# Shaping an antibody against a Roseovarius DUF6950 protein

The target was a DUF6950 domain-containing protein from Roseovarius. Its binding site combined a largely hydrophobic patch on and around helices, an adjoining loop and a nearby strand.

Target sequence: MTDRALLLRQFLDARRTATFRPGLLDCALFAADWIAELTGVDPAASWRGKYRSLEEGRDLLAADGFASPAEVLTSILVKNAGWMQAQTGDVAVLIEADEEAMGIVGGGHIHVLRPMRGLGAVPLDRAIRIYRP

Starting antibody Fv: VH: EVQLVQSGAEVKKPGSSVKVSCKASGYNFDFHSIHWVRQAPGQGLEWIGEIAPLVDRAKYNQKFKDRATLTVDKSTSTAYMELSSLRSEDTAVYYCAREIVRGGSPALGVWGQGTLVTVSS VL: DIQMTQSPSSVSASVGDRVTITCKASQSIYNYLAWYQQKPGKSPKLLIYKVGNLESGVPSRFSDSGSGTDFTLTISSLQPEDFATYFCQQTYSSPWTFGGGTKVEIK

A model of the two together, with the target as the first chain:
Amino acid sequence: MTDRALLLRQFLDARRTATFRPGLLDCALFAADWIAELTGVDPAASWRGKYRSLEEGRDLLAADGFASPAEVLTSILVKNAGWMQAQTGDVAVLIEADEEAMGIVGGGHIHVLRPMRGLGAVPLDRAIRIYRP
Amino acid sequence: EVQLVQSGAEVKKPGSSVKVSCKASGYNFDFHSIHWVRQAPGQGLEWIGEIAPLVDRAKYNQKFKDRATLTVDKSTSTAYMELSSLRSEDTAVYYCAREIVRGGSPALGVWGQGTLVTVSS
Amino acid sequence: DIQMTQSPSSVSASVGDRVTITCKASQSIYNYLAWYQQKPGKSPKLLIYKVGNLESGVPSRFSDSGSGTDFTLTISSLQPEDFATYFCQQTYSSPWTFGGGTKVEIK
């Protein structure tokens, strides 16, 4: 899908130097921004701007009945299998350093926004579950 | 308590269409996908498709993609399934169901009571 | 599509019997399997999801096991309310296909 791939390139380019800031731009909000780009709907609207640490963010999700950002995506997006069925623009959940991370599939990789390193890429086979916006 | 209440039974002629409704209550409708599954008399269960209300996206079993349309009305917390070009083999009970959120699996934790659709000349 | 083959198609059993139902996937679904119970004229009811996860309110006599392609539902001591039809469903890859069902009947 050339339109999806072009949109993703533009989306990533705009965030090449972005700073990780819980509640403003983090790995979950990175994925939420992309979903909003494709659908016109912000899945994180109820929580965006309301936390200043990832722990506080998880507490807000728990208050609304969600154990993780991945549970929100499971609840609001149609699901696919693991990485072997991934397509450019899919949202992926993976484990990094024993914690959930969220990223966007593109170019045979998952693009992930990280606290210290900023925007990076990891192999596609790291994806546990795929969600198609 | 979470409930899904479906519209009543319908009798249809071949070639017509049917639209079954599924009214949800007891939870935030926008944040949980609704699935549609049918069961022909004395037969097993067949997945038709799913719809995610918040993003208004549907995914279909390819068997039905040319005839089935899934929609939602978020203001009334109601999901709809329309099946067109009906045939006698479409005679079945049609269920709506809400997926669970635990474990990242689309298992179906809450089911509507079912809607019998009978297609006969 | 992933095919789910369920066996046996029916079983006659007495109260107190141990009942075992098998489900086989046409390709690996890892542990992404769910089991449902359905009584005549009623909607299916979720029993177990993602192998080993018992839904709230489901009696502990229900258990399942397996991974990859071969899965088993076990009812350790059949009760009168357990006479029903049971379905497996793979929850790994869309379309979310079901097994053909196993009817558990009174002997």

All structures and binding effects here came from computation, not measurement. Antibody residues carry H: or L: for the heavy or light chain, target residues have no prefix, and numbering runs sequentially along each chain. Each candidate was made from the baseline, the best design up to that point, and compared with it.

## The stretch from S75 to K79

The first candidate was H:S33->I, in CDR-H1. The serine had made a backbone hydrogen bond with S75 and had also bonded to K79. For this variant, predicted affinity rose sharply. The isoleucine rested against S75 and L77, and covering that leucine probably outweighed the lost polar contacts, which included a salt bridge from H:E50 to K79. This became the baseline.

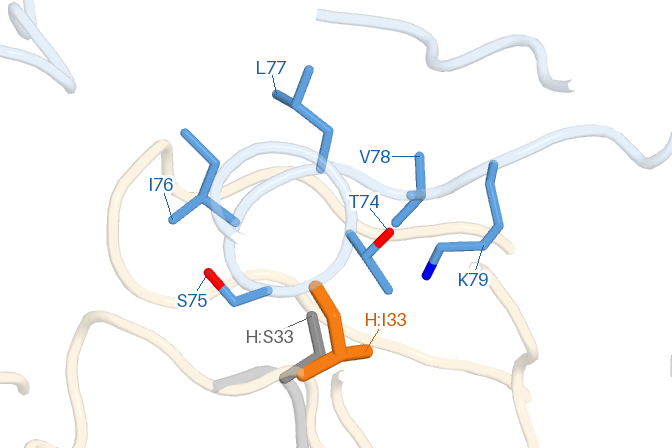
H:S33->I beside S75, L77 and K79, with the old side chain in gray, the new one in orange and target residues in blue. The close-ups each come from a single predicted structure, whose polar contacts are dashed; a bond that most other predictions lack is treated as absent in the text.

Next came H:A52->R/L:Y32->W. The CDR-H2 alanine had grazed I76, L77 and V78, while the CDR-L1 tyrosine had leaned on R129. What the pair did to predicted binding was reduce it severely. The model could not place the antibody reliably. A long, charged arginine may have fitted poorly against those hydrophobic residues, but neither swap was tried alone.

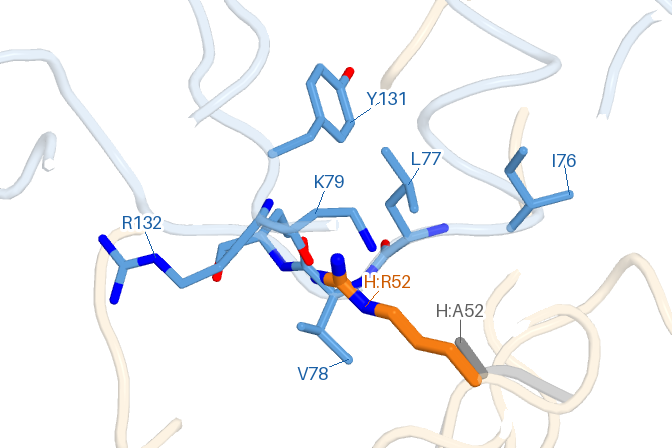
H:A52->R laid onto the baseline's pose, near I76, L77 and V78.

## The target's C-terminus

H:R57->H changed a CDR-H2 arginine that lay against P133, the target's last residue. According to the model, this swap likely diminished binding a great deal. No dependable structure emerged, though histidine plausibly lacked the reach or charge that suited this spot.

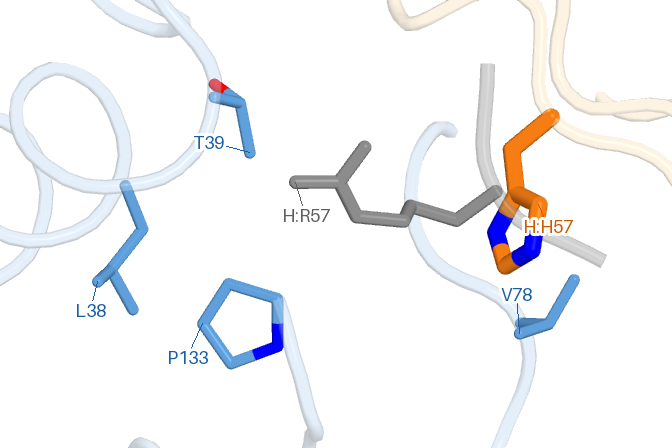
H:R57->H with L38, T39, V78 and P133.

H:R57->N/L:T91->S replaced the same arginine along with a CDR-L3 threonine that brushed R129. The computed verdict was a large loss. H:N57 only skimmed V78, R132 and P133, while the backbone of L:S91 hydrogen-bonded to R129. Given the histidine result, losing the long arginine was the likelier cause.

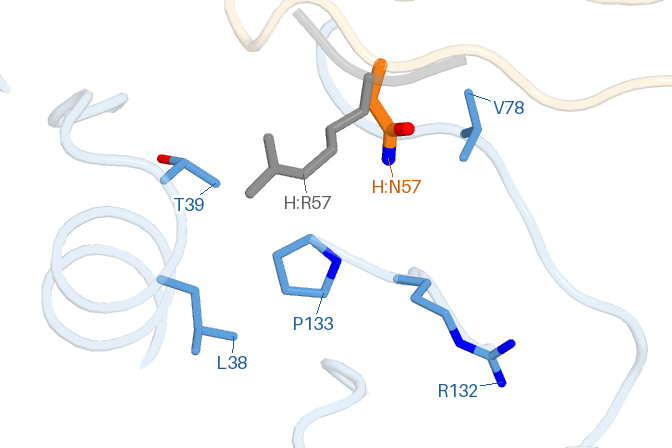
H:R57->N with V78, R132 and P133.

## Around K79 and the rim of the site

H:E99->S removed a CDR-H3 glutamate that formed a salt bridge with K79. With serine in place, predicted binding fell steeply. The serine found no lasting contact, and H:K59 lost its hydrogen bond to the K79 backbone. The charge pair probably helped anchor this target loop.

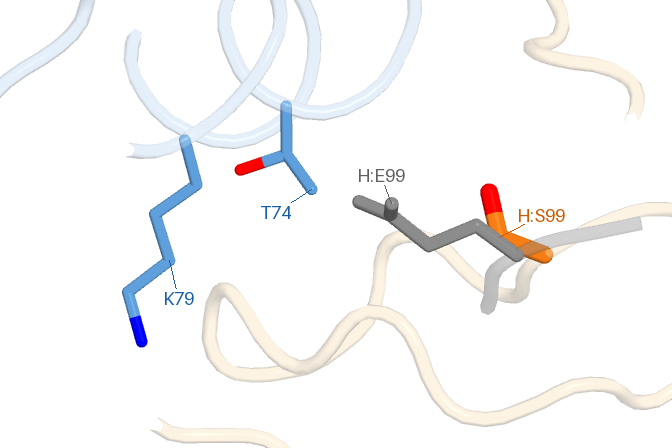
H:E99->S with T74 and K79.

H:D30->F/L:T91->W put aromatic rings at lightly engaged positions: the CDR-H1 aspartate had just reached I76, and the threonine R129. For this variant, expected affinity dropped far below the baseline. Its pose was too uncertain to interpret. Either ring might have crowded the interface.

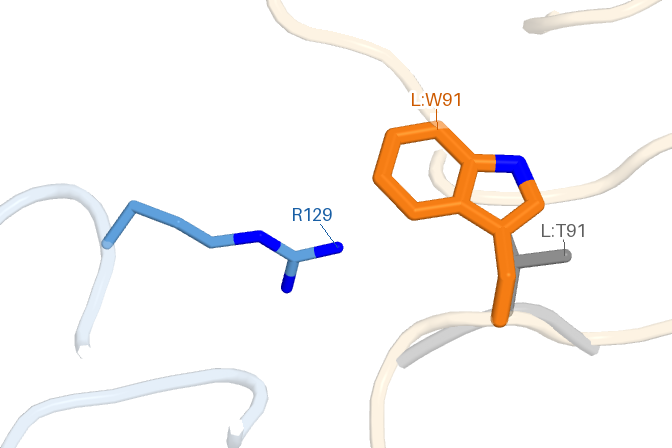
L:T91->W laid onto the baseline's pose, next to R129.

H:E50->Y altered a CDR-H2 glutamate that sat against V78. Its effect on modelled binding was to weaken it greatly. No trustworthy arrangement was found, so a lack of room for the ring was only a possible explanation.

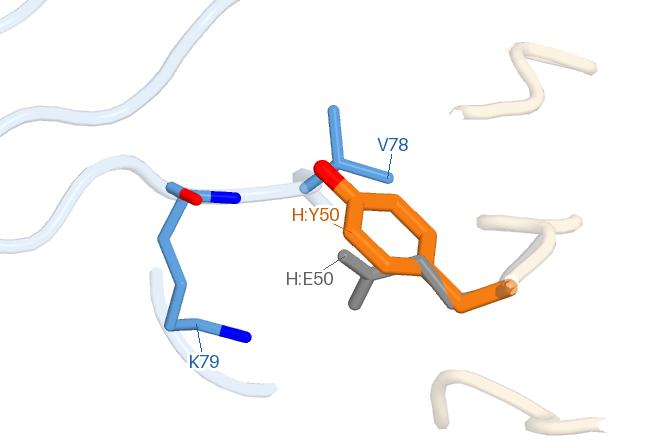
H:E50->Y laid onto the baseline's pose, beside V78 and K79.

H:D30->A trimmed the aspartate at the edge of I76. From what the model said, this likely had no real effect on binding. The alanine made no consistent contact, suggesting that the aspartate had contributed little. The baseline still carried only H:S33->I.

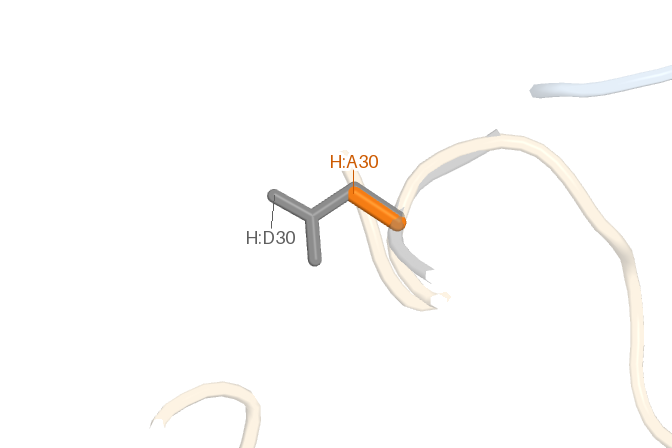
H:D30->A, with no target residue close enough to draw.

## The CDR3 loops and R129

H:G104->Y added a side chain to a CDR-H3 position whose backbone hydrogen-bonded to R129. The computed call was a gain in binding. The tyrosine kept that bond, settled against A70, T74, V93 and E100, and hydrogen-bonded to E100. L:Y92 also picked up a backbone bond to R129. The ring apparently covered surface that glycine could not reach, and the swap joined the baseline.

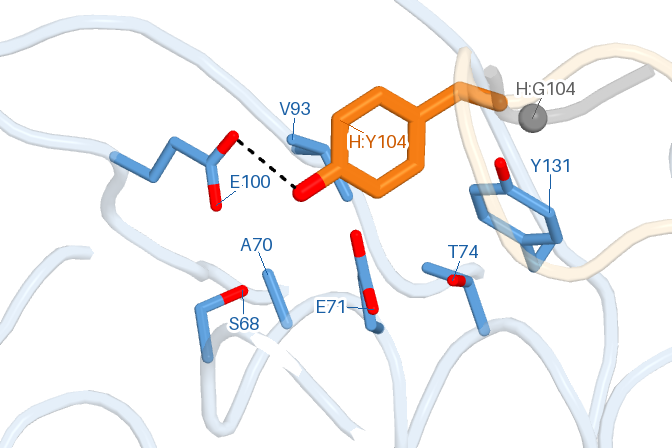
H:G104->Y among A70, T74, V93 and E100.

L:T91->D/L:W96->A changed CDR-L3, where the threonine's backbone bonded to R129 and the tryptophan pressed on K79. With both in place, predicted binding stayed level. L:D91 kept the backbone bond, which needs no particular side chain, while L:A96 fell out of steady contact. H:E50 regained its K79 salt bridge and H:P106 met R129, but L:Y92 lost its bond there. These shifts may have cancelled out, and the pair was not kept.

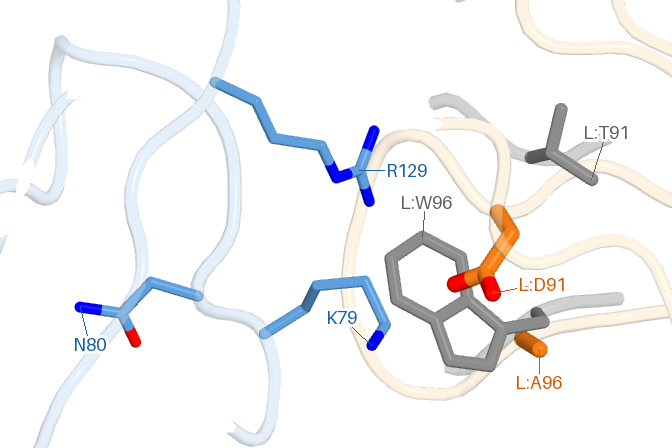
L:T91->D/L:W96->A with K79, N80 and R129.

## In and behind the surface facing L77 to N80

H:A58->T enlarged a CDR-H2 alanine that had no regular contact with the target. For this variant, predicted affinity fell sharply. The complex could not be modelled with confidence, and the contacts did not explain the result.

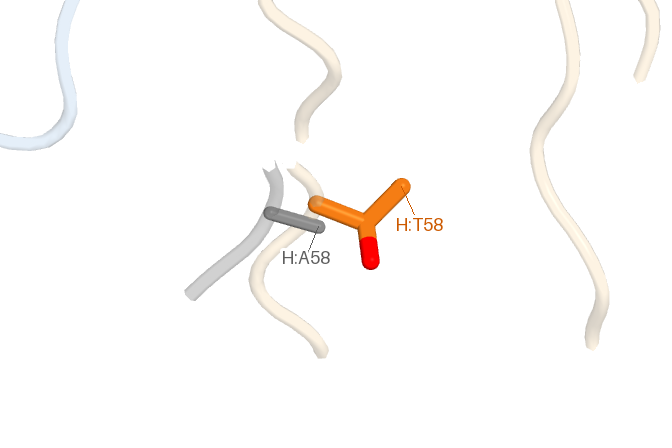
H:A58->T, with no target residue near enough to show.

L:W96->Y exchanged the tryptophan lying on K79 for a smaller aromatic. What it did to computed binding was essentially nothing. The tyrosine lightly touched K79 and R129, and H:Y104 gained contact with E71. Together with the earlier alanine, this suggested that tryptophan was not essential here. The baseline was unchanged.

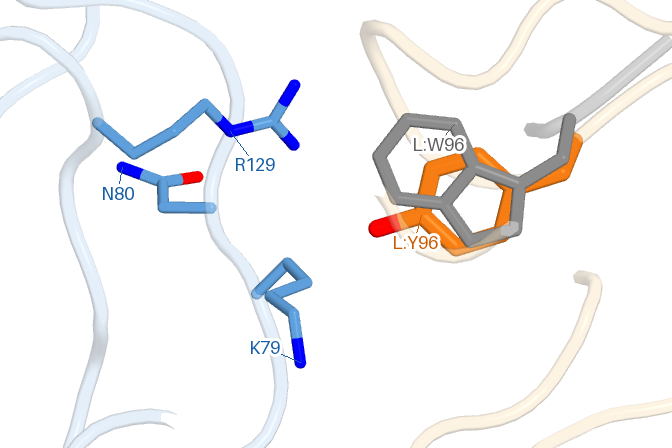
L:W96->Y beside K79, N80 and R129.

H:I33->F revisited the isoleucine nestled against S75 and L77. By the model's account, it likely diminished binding severely. No reliable pose came back. Since isoleucine had beaten both serine and phenylalanine, the position seemed to suit a hydrophobic side chain of limited size.

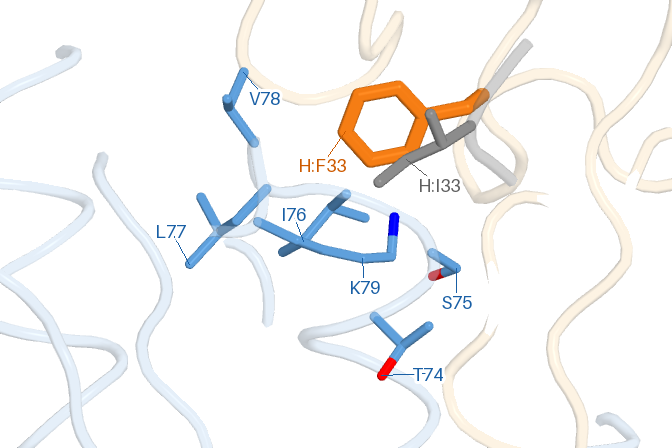
H:I33->F with S75, I76 and L77.

## The loop from K79 to G82

H:P106->N/L:S94->D replaced a CDR-H3 proline resting on K79 and a CDR-L3 serine with no stable target contact. The predicted outcome was a gain in binding. H:N106 only grazed K79, while L:D94 hydrogen-bonded to N80. H:Y104 gave up A70, V93 and its bond to E100, instead lying against K79 and A81 and bonding to the I130 backbone. Either the new N80 bond or a CDR-H3 freed from proline's rigidity could have helped, so neither swap could take the credit. Both entered the baseline.

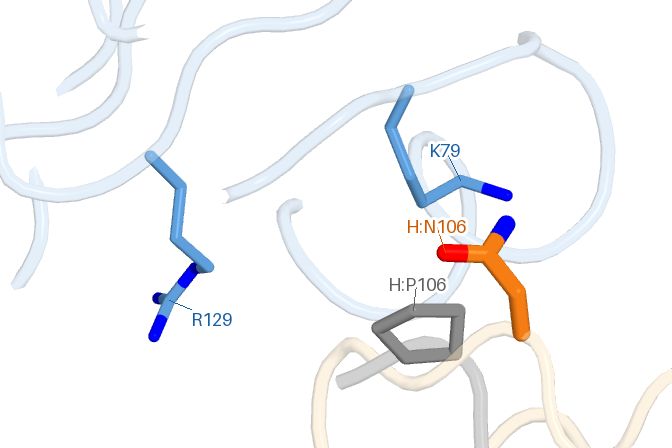
H:P106->N with K79 and R129.

L:Y32->M/L:D94->Y changed the tyrosine now lying on A81 and the aspartate bonded to N80. With these swaps in place, modelled binding fell a long way. The methionine made no persistent contact, and L:Y94 turned to K79, touching it and bonding to its backbone. H:F31 and H:A52 gained contacts with S75 and L77, respectively, but H:Y104 lost its hold on A81 and I130, and L:Y92 lost its backbone bond with A81. A looser grip around A81 was a plausible cause, though either swap could have been responsible.

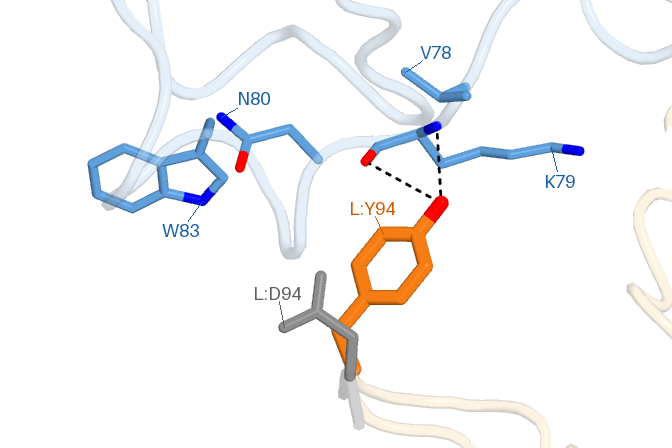
L:D94->Y with V78, K79, N80 and W83.

## The whole interface

The best design overall carried H:S33->I/H:G104->Y/H:P106->N/L:S94->D. It was predicted to bind far better than the starting antibody, and its interface was modelled with confidence.

Final sequence: VH: EVQLVQSGAEVKKPGSSVKVSCKASGYNFDFHIIHWVRQAPGQGLEWIGEIAPLVDRAKYNQKFKDRATLTVDKSTSTAYMELSSLRSEDTAVYYCAREIVRGYSNALGVWGQGTLVTVSS VL: DIQMTQSPSSVSASVGDRVTITCKASQSIYNYLAWYQQKPGKSPKLLIYKVGNLESGVPSRFSDSGSGTDFTLTISSLQPEDFATYFCQQTYSDPWTFGGGTKVEIK

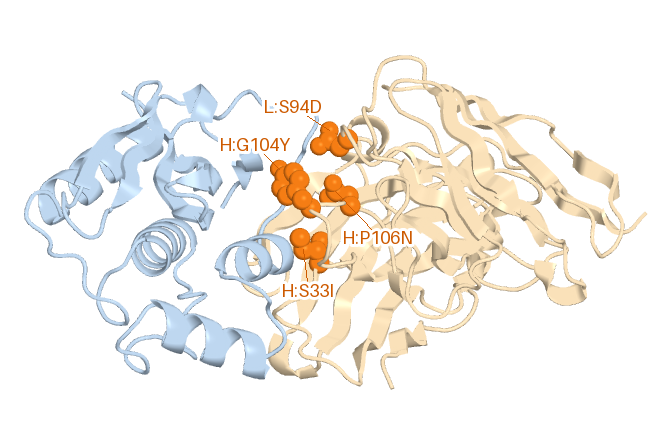
The whole final complex, with the target in pale blue, the antibody in pale orange and side chains that differ from the start as orange spheres.

The predictions favored well-fitted hydrophobic contact around I76 and L77. The clearest case was a medium-sized, branched side chain at H:33. Nearby, H:F31, H:L54 and H:V55 covered more of that patch, though they were never varied.

They also favored a glutamate at H:99 to pair with K79, and a long arginine at H:57 to reach P133 and the L38 backbone. Tyrosine beat glycine at H:104, where it finally lay among K79, A81, R129 and Y131. Asparagine at H:106 and aspartate at L:94 were supported only as a pair, in a design where L:Y32 and L:Y92 held A81.

H:30 tolerated alanine, and L:96 tolerated tyrosine. The predictions argued against shortening H:R57 or H:E99, and against the extra bulk of phenylalanine at H:33, tyrosine at H:50 or even threonine at H:58. Large residues at H:30, H:52 and L:91 were also suspect, although they were only tried alongside other swaps.